Side-chain swaps in a nanobody against a Rhodococcus AMIN-like domain

A lone tryptophan, flanked by a glycine and an arginine, marked one strand of the target, an AMIN-like domain-containing protein from Rhodococcus.

Target sequence: MTDIRIGRHEGFDRVVYELGGTGTPGWRVEYVDEAVQDGSGRSIPMSGNGILQVLIDGSAYPFDSGVEGYAGPNPLPGEPGGVVTEVNGALVFEGVTQSFIGVTRPDLPFTVSSLSGPTRVVVDIAR

Starting nanobody: QVQLQESGGGLVQPGGSLRLSCAASGTIDDNVSLGWYRQAPGKERELVASINGEGIAEYAESVEGRFTISRDNVKNTLYLQMNSLKPEDTAMYYCRDLLWRSWGQGTQVTVSS

Backbone model:
Amino acid sequence: MTDIRIGRHEGFDRVVYELGGTGTPGWRVEYVDEAVQDGSGRSIPMSGNGILQVLIDGSAYPFDSGVEGYAGPNPLPGEPGGVVTEVNGALVFEGVTQSFIGVTRPDLPFTVSSLSGPTRVVVDIAR
Amino acid sequence: QVQLQESGGGLVQPGGSLRLSCAASGTIDDNVSLGWYRQAPGKERELVASINGEGIAEYAESVEGRFTISRDNVKNTLYLQMNSLKPEDTAMYYCRDLLWRSWGQGTQVTVSS
């Protein structure tokens, strides 16, 4: 993981996870009731009324515990007036990157896609 | 959630071989990595081997050259061939989809004379 960005667009907010390297990442994105951090088991307080858990496969070799760290703000605040309140975490544990997206309302529709050059996972949350 | 069922464990002498199987109750995403984990008595569960959707495998240093992971996406089955087994390989072995985070009951491997 080299960068996390939040952007406000017409009709949706976009969260971009920029990964180091190449290839097609596996991913799983779902609403959860609680932001539980991998490894530690600690619950992370999140702003807003919904939490999306983002899991990204292939962000590192599964046996390299060295975090290709995101060096920017954590939590990363969302844009004023948007539906994304914050992005929290970019922890790599056993080859899987875990992040949480706070949203203003529960069950907002979202879509997920991936891009190349560099590899990115994109989560669009409807407004 | 897909259920995963481990099998193929047993008692084996040092230097012996076992082949573990992991059968899924439903379809596993072709682009998601699968893994074998183990937990020895009094130790934390650890990743032993993983294989991605393209068939590229990675191994813990302690088992590299002795264990081989493979997957059959048609049968939704993951395998672990374990050769040259050592007493320190004694553990409960679990299979898992790296993204789905559910555990099966495991299959016991015991390496003892």
């Amino acid at each position: 993981m080299t960068d996390i960005r939040i952007g406000r667009h017409e009709g949706f907010d976009r969260v971009v996870y920029e990964l180091g390297g190449t290839g097609t990442p596996g991913w799983r994105v779902e609403y959860v009731d609680e932001a539980v951090q991998d490894g530690s088991g600690r619950s992370i307080p999140m702003s807003g009324n919904g939490i999306l858990q983002v899991l990204i496969d292939g962000s590192a070799y599964p046996f390299d515990s060295g975090v290709e760290g995101y060096a920017g703000p954590n939590p990363l605040p969302g844009e004023p007036g948007g539906v994304v309140t914050e992005v929290n975490g970019a922890l790599v544990f056993e080859g899987v990157t875990q992040s949480f997206i706070g949203v203003t309302r529960p069950d907002l529709p979202f879509t997920v896609s991936s891009l190349s050059g560099p590899t990115r996972v994109v989560v669009d949350i409807a407004r | 959630q897909v259920q995963l069922q481990e099998s193929g464990g047993g008692l084996v002498q040092p230097g012996g071989s076992l082949r573990l199987s992991c059968a899924a109750s439903g379809t596993i995403d072709d682009n998601v990595s699968l893994g074998w984990y183990r937990q020895a008595p009094g130790k934390e569960r650890e990743l032993v081997a993983s294989i991605n959707g393209e068939g590229i495998a990675e191994y813990a240093e302690s088992v590299e050259g002795r264990f081989t992971i493979s997957r059959d996406n048609v049968k939704n089955t993951l395998y672990l061939q374990m050769n040259s087994l050592k007493p320190e390989d004694t553990a409960m072995y679990y299979c898992r989809d790296l993204l789905w985070r559910s555990w099966g009951q495991g299959t016991q491997v015991t390496v003892s004379s």

All structures and outcomes came from computation, and none was measured in an experiment. Numbering ran sequentially along each chain, without an antibody scheme. Residues below belong to the nanobody unless assigned to the target. Each mutant was built on and compared with the best design so far, called the reference.

The first mutant carried Tyr59→Leu in CDR2. The starting nanobody could not be placed reliably on the target, so the tyrosine had no known partners. The mutant ranked lower, and its equally uncertain position offered no explanation.

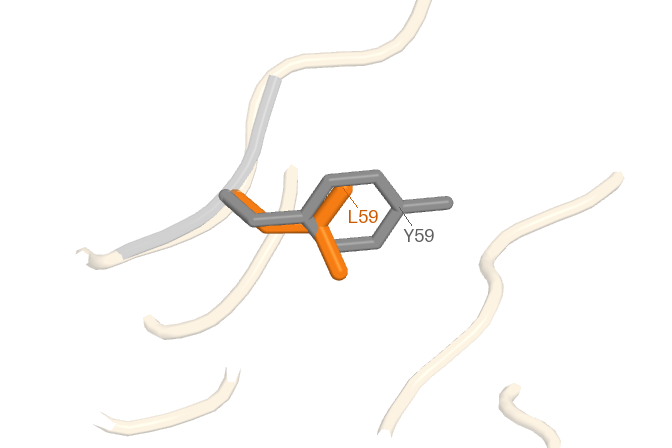
Tyr59→Leu, with the old side chain gray and the new one orange; target residues, blue in close-ups, lie too far away to appear. Only one of the repeated predictions is pictured each time, with dashes for its possible hydrogen bonds; the text goes by what most predictions agree on, which may be fewer bonds.

Ser33→Thr + Arg101→Ser changed CDR1 and CDR3, where neither old residue had assignable contacts. Predicted affinity fell. The mutant gained a methyl group and lost a positive charge, but found no settled binding mode.

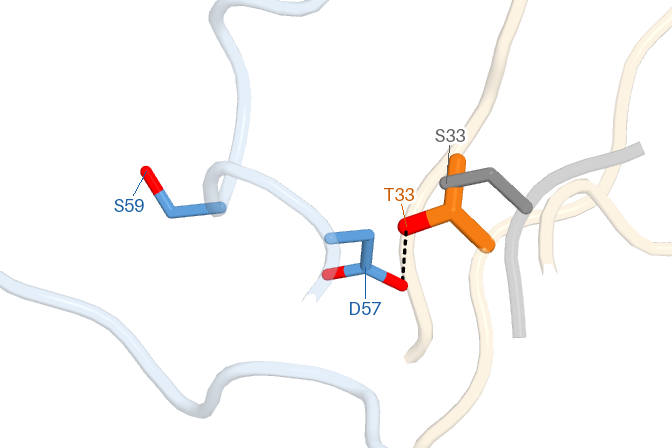
Ser33→Thr, with target Asp57 and Ser59.

Ser50→Ala + Leu98→Ile + Leu99→Glu removed a CDR2 hydroxyl and replaced two CDR3 leucines, all without established partners. This mutant was predicted to bind worse. Its placement remained doubtful, leaving the cause unknown.

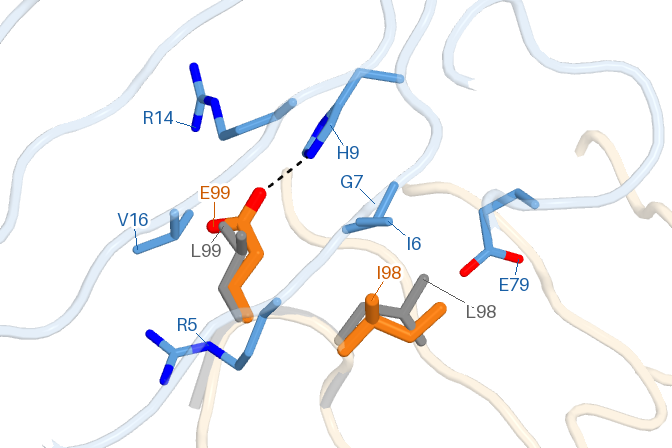
Leu99→Glu and Leu98→Ile, with target Arg5, Ile6, His9 and Arg14.

Glu58→Phe + Arg101→Met exchanged two charged residues, again with undefined contacts, for hydrophobic ones. It ranked below the reference, and the added nonpolar surface produced no dependable interface.

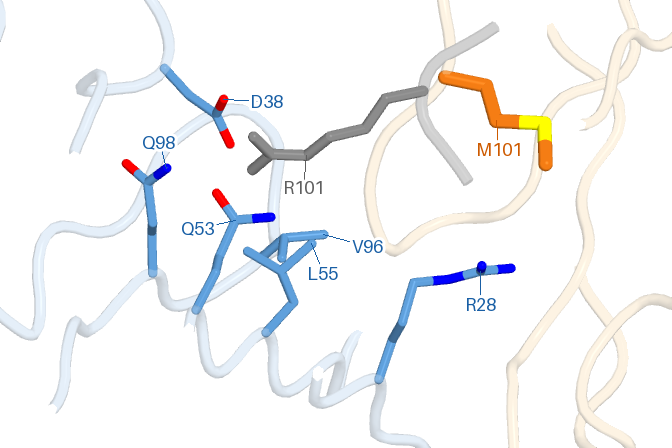
Arg101→Met, with target Arg28, Asp38, Leu55 and Val96.

Asp30→Gly + Val32→Arg + Trp100→Asp made CDR1 more positive and put an acid in CDR3, at positions with no known contacts. Predicted affinity rose sharply, and all three swaps entered the reference. The nanobody now had a defined position, with Asp100 forming a salt bridge to target Arg28. Arg32 grazed target Gly26, Trp27 and Asp57, while Gly30 made no lasting contact. The charge pair may have helped anchor CDR3 on the target's strands, but no swap could be credited alone.

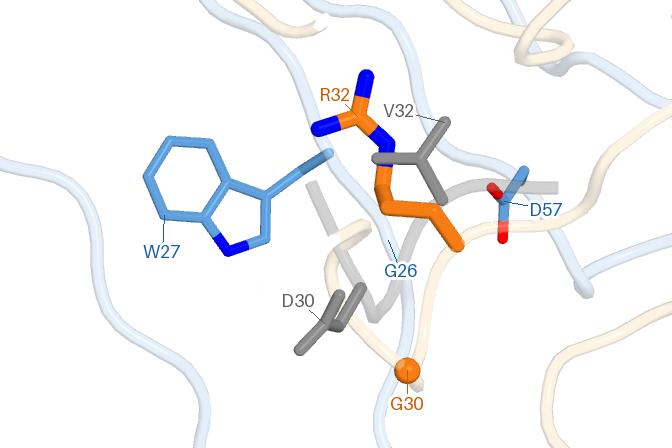
Val32→Arg and Asp30→Gly, with target Gly26, Trp27 and Asp57.

Arg32→Gln + Ser50→Val + Glu54→Lys replaced that lightly engaged arginine and two CDR2 residues that brushed target Pro62 and Gly23, respectively. The mutant ranked lower. Val50 rested against target Pro62 and Lys54 just reached target Thr24, but Gln32 had no steady partner, and the bridge from Asp100 to target Arg28 disappeared. Those losses plausibly outweighed the added packing.

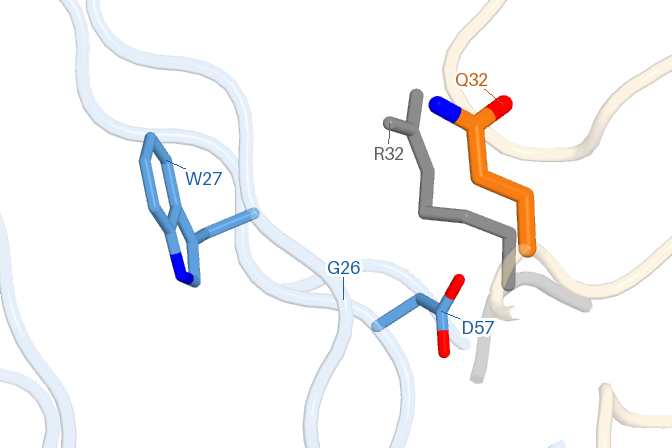
Arg32→Gln, with target Gly26, Trp27 and Asp57.

Leu98→Asn put an amide where leucine had skimmed target Glu94 and Val96. Predicted affinity was about unchanged, and the swap was not kept. Asn98 lay against target Asp57 and Val96, and both it and Ser33 hydrogen-bonded to that aspartate. However, framework Leu47 lost its packing and backbone hydrogen bond with target Glu94, and Asp100 lost its salt bridge. Local gains apparently cancelled against losses elsewhere.

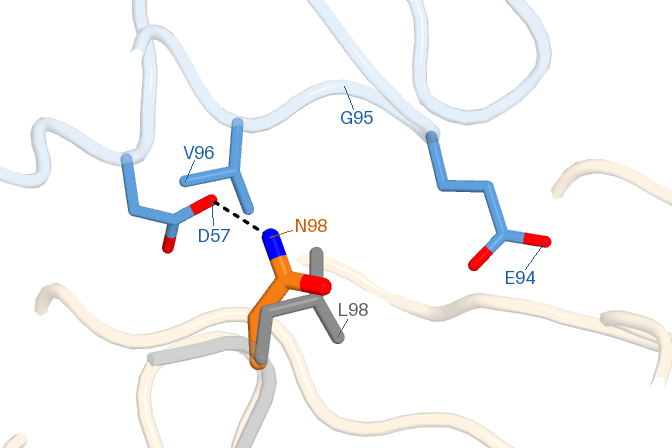
Leu98→Asn, with target Asp57, Glu94 and Val96.

Glu58→Leu altered a CDR2 residue lying against the target loop of Tyr61, Pro62 and Phe63. The mutant ranked about level with the reference, which stayed in place. Leu58 only brushed target Ala60, and Leu99 no longer packed against target Gly26. The glutamate's contacts therefore seemed to contribute little on balance.

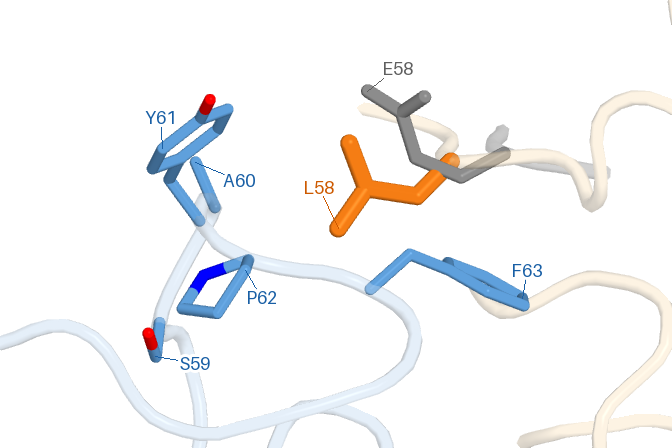
Glu58→Leu, with target Ala60, Tyr61, Pro62 and Phe63.

Glu58→Asp + Leu98→Ile + Leu99→Phe revisited both of those positions and enlarged Leu99. That leucine had nestled among target Gly26, Trp27, Arg28, Leu55, Asp57 and Val96, with a backbone hydrogen bond to the arginine. The mutant was predicted to bind far worse and could no longer be placed with confidence. A rigid ring may have fitted the leucine's niche poorly, although the other swaps could have contributed.

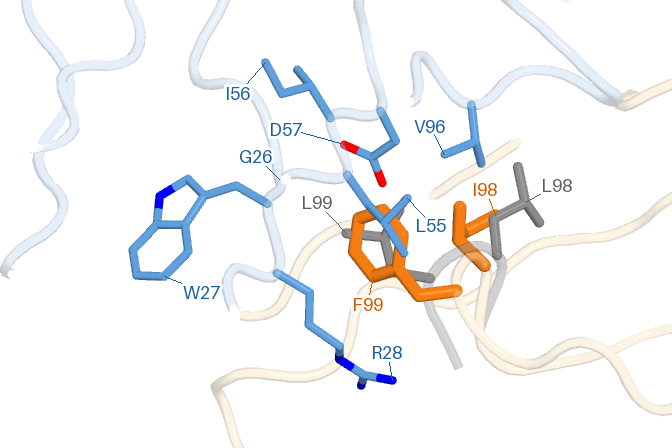
Leu99→Phe and Leu98→Ile, with target Trp27, Arg28, Leu55 and Val96.

Ala57→Gly + Tyr59→Ser trimmed CDR2, where the alanine had no stable contact and the tyrosine only grazed target Phe63. This pair ranked higher and was carried forward. Gly57 still had no steady partner and Ser59 grazed the same ring, so the contacts did not explain the gain. Less bulk or more backbone freedom might have helped the loop settle.

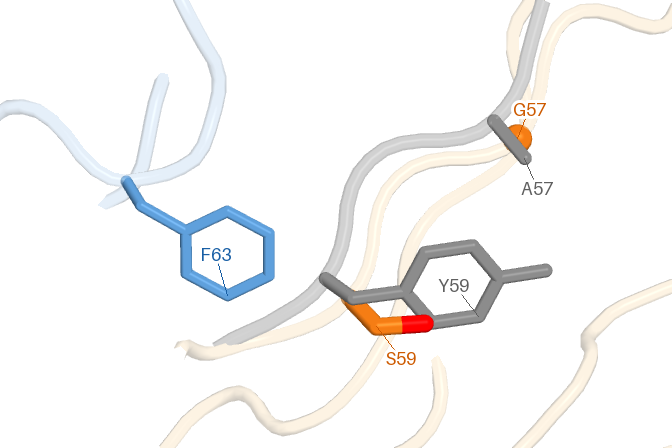
Tyr59→Ser and Ala57→Gly, with target Phe63.

Ser59→Arg + Leu98→Tyr + Leu99→Ser changed the serine beside target Phe63, the leucine now resting on target Val96, and the leucine in the niche. Predicted affinity fell steeply, and no reliable arrangement remained. Serine probably left the niche underfilled, while either larger residue might have added crowding.

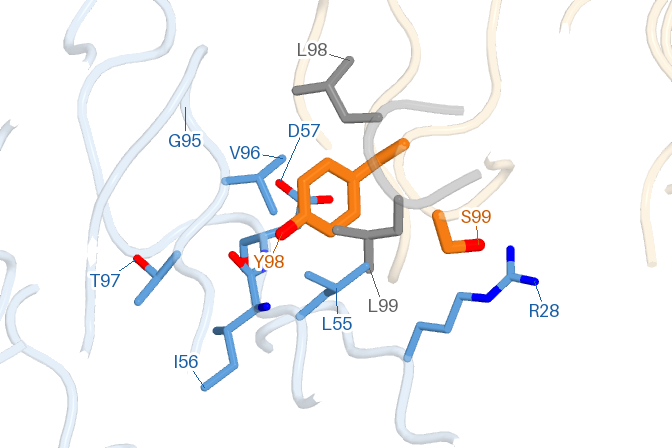
Leu98→Tyr and Leu99→Ser, with target Arg28, Leu55, Asp57 and Val96.

Leu98→Val alone shortened the side chain lying on target Val96. The mutant was predicted to bind better and became the reference. Val98 packed against both target Asp57 and Val96. Asparagine had reached the same pair without a net gain, so valine's advantage may have been a compact fit that preserved the Leu47 and Asp100 interactions.

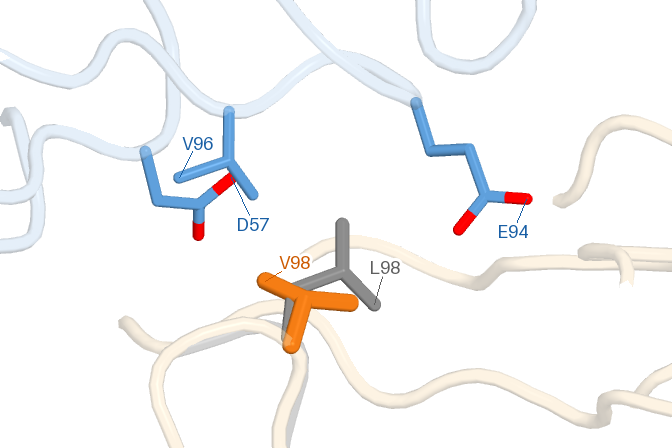
Leu98→Val, with target Asp57, Glu94 and Val96.

Next came Ser33→Asp + Leu99→Ile + Arg101→Ala. In the reference, Ser33 made backbone and side-chain hydrogen bonds to target Asp57, Leu99 filled its niche, and Arg101 formed a salt bridge with target Asp38 while lying on target Leu55. The mutant ranked far lower, with no trustworthy placement. Likely causes included setting one acid beside another, deleting a charge pair, and moving the branch point of residue 99.

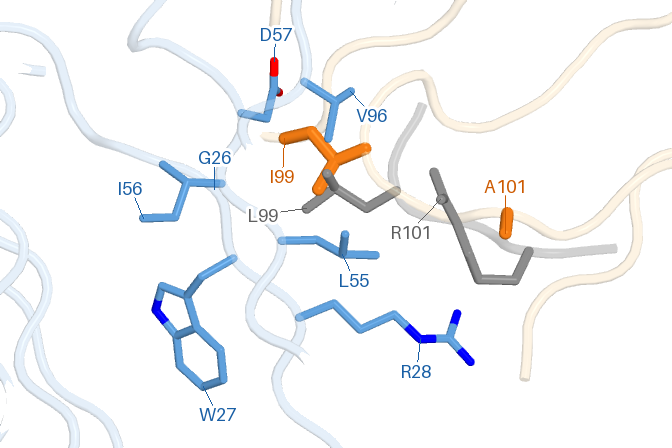
Leu99→Ile and Arg101→Ala, with target Trp27, Arg28, Leu55 and Val96.

Ser33→Gly + Leu99→Asn removed the hydroxyl bonded to target Asp57 and made the residue beside target Trp27, Leu55 and Val96 polar. A large fall in predicted affinity followed, and the binding mode became uncertain. An amide is costly to strip of water, which may have counted against it here, alongside the missing serine hydrogen bond.

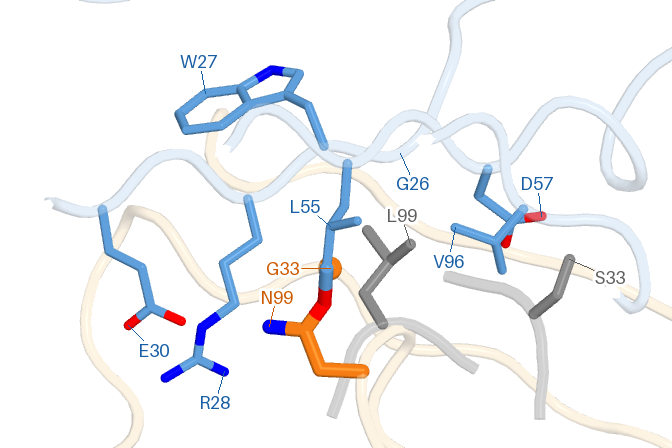
Leu99→Asn and Ser33→Gly, with target Trp27, Leu55, Asp57 and Val96.

Ser33→Ile + Ser59→Ile + Asp100→Thr replaced the respective partners of target Asp57, Phe63 and Arg28. This combination was predicted to bind much worse and had no settled position. Isoleucine could not supply a hydroxyl, nor threonine a negative charge, so two polar anchors were probably lost together.

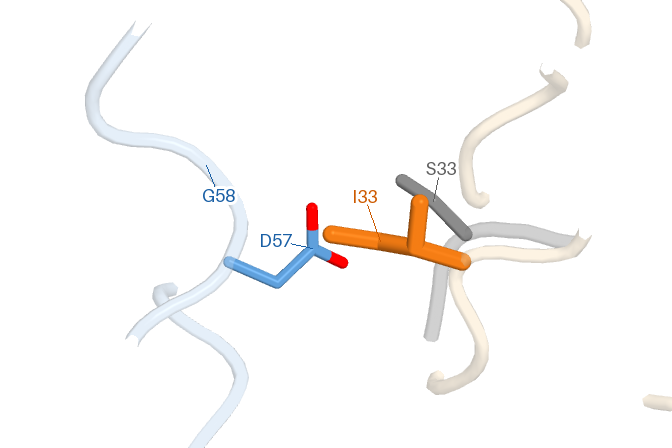
Ser33→Ile, with target Asp57 and Gly58.

Ser33→Phe changed only the serine bonded to target Asp57. It ranked far below the reference, and the interface lost its definition. One swap here was thus enough, presumably because the ring needed more room and could not replace the hydroxyl's hydrogen bond.

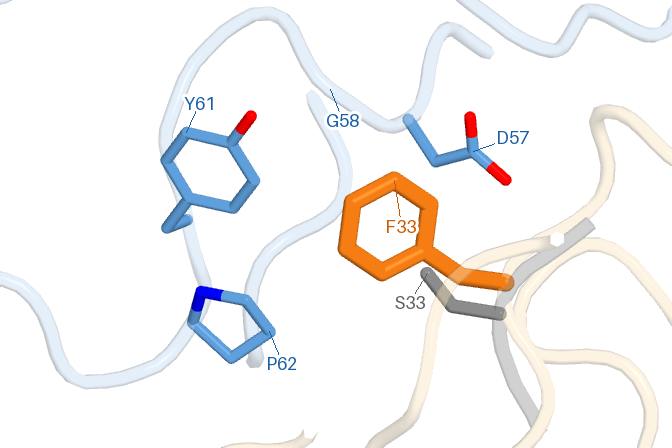
Ser33→Phe, with target Asp57, Gly58, Tyr61 and Pro62.

Ser33→Tyr + Ser50→Lys + Arg101→His altered that serine again, along with the one resting on target Pro62 and the arginine paired with target Asp38. Predicted affinity fell a long way. The nanobody shifted, with Tyr33 hydrogen-bonding to the backbone of target Thr24 and lying on target Gly26, while Lys50 formed a salt bridge to target Asp57. His101 hydrogen-bonded to target Asp38 and Glu94, but Leu47 lost its hold on target Pro62 and Glu94. The new contacts apparently could not repay the loss of the earlier arrangement.

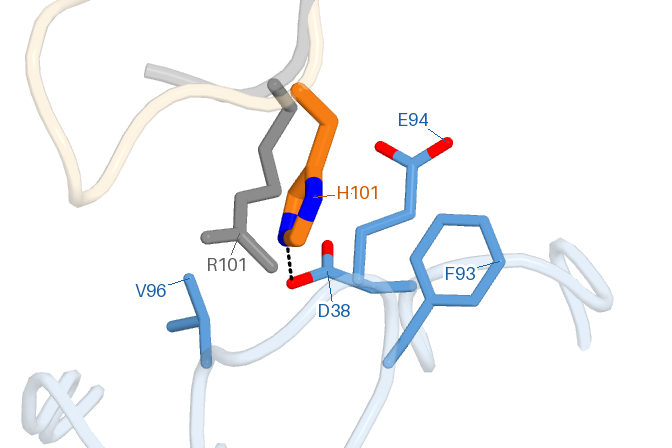
Arg101→His, with target Asp38, Phe93, Glu94 and Val96.

Leu99→Ser changed only the residue surrounded by target Trp27, Arg28, Leu55, Asp57 and Val96. The mutant was predicted to bind far worse and lacked a reliable placement. This isolated the leucine's importance, most likely as a nonpolar plug that a small polar side chain could not replace.

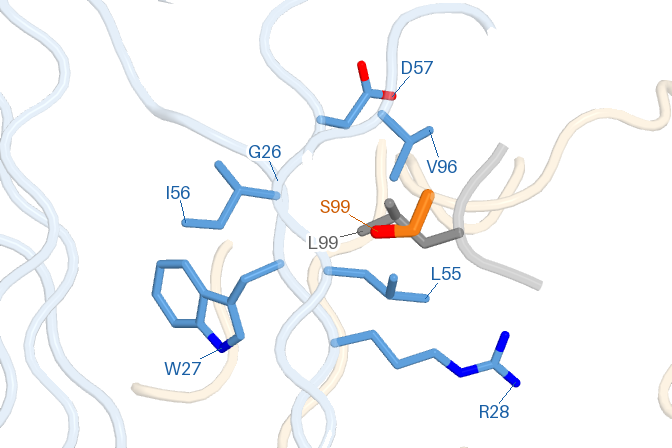
Leu99→Ser, with target Trp27, Arg28, Leu55, Asp57 and Val96.

The best design overall carried Asp30→Gly + Val32→Arg + Ala57→Gly + Tyr59→Ser + Leu98→Val + Trp100→Asp. It ranked far higher than the start, and its interface was predicted with confidence.

Final nanobody: QVQLQESGGGLVQPGGSLRLSCAASGTIDGNRSLGWYRQAPGKERELVASINGEGIGESAESVEGRFTISRDNVKNTLYLQMNSLKPEDTAMYYCRDVLDRSWGQGTQVTVSS

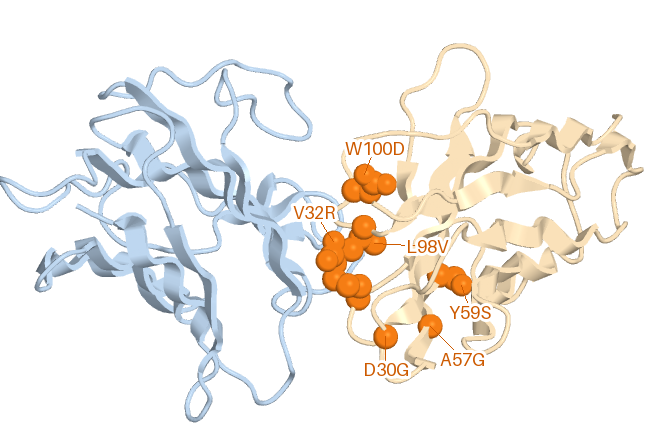
The final complex, with the target pale blue, the nanobody pale orange and side chains that differ from the start as orange spheres.

Taken together, the predictions favored a CDR3 that laid aliphatic side chains on the target's strands and matched the nearby charges. That meant leucine at 99 against target Trp27, Leu55 and Val96, and compact valine at 98. It also meant an acid at 100 for target Arg28 and arginine at 101 for target Asp38, though neither was tested alone. In CDR1, they favored a small hydrogen-bonding serine at 33, facing target Asp57.

Around this core, framework Leu47 held target Pro62, Phe63 and Glu94, while Ser50, Glu58 and Ala60 lined the target's Tyr61 to Phe63 loop. Position 58 tolerated leucine, and small residues at 57 and 59 were favored as a pair. The predictions argued most directly against a bulky ring at 33 and a small polar residue at 99, and every mutant that replaced either Ser33 or Leu99 ranked lower. They also gave no reward for new contacts that came at the expense of the Leu47 or Asp100 interactions.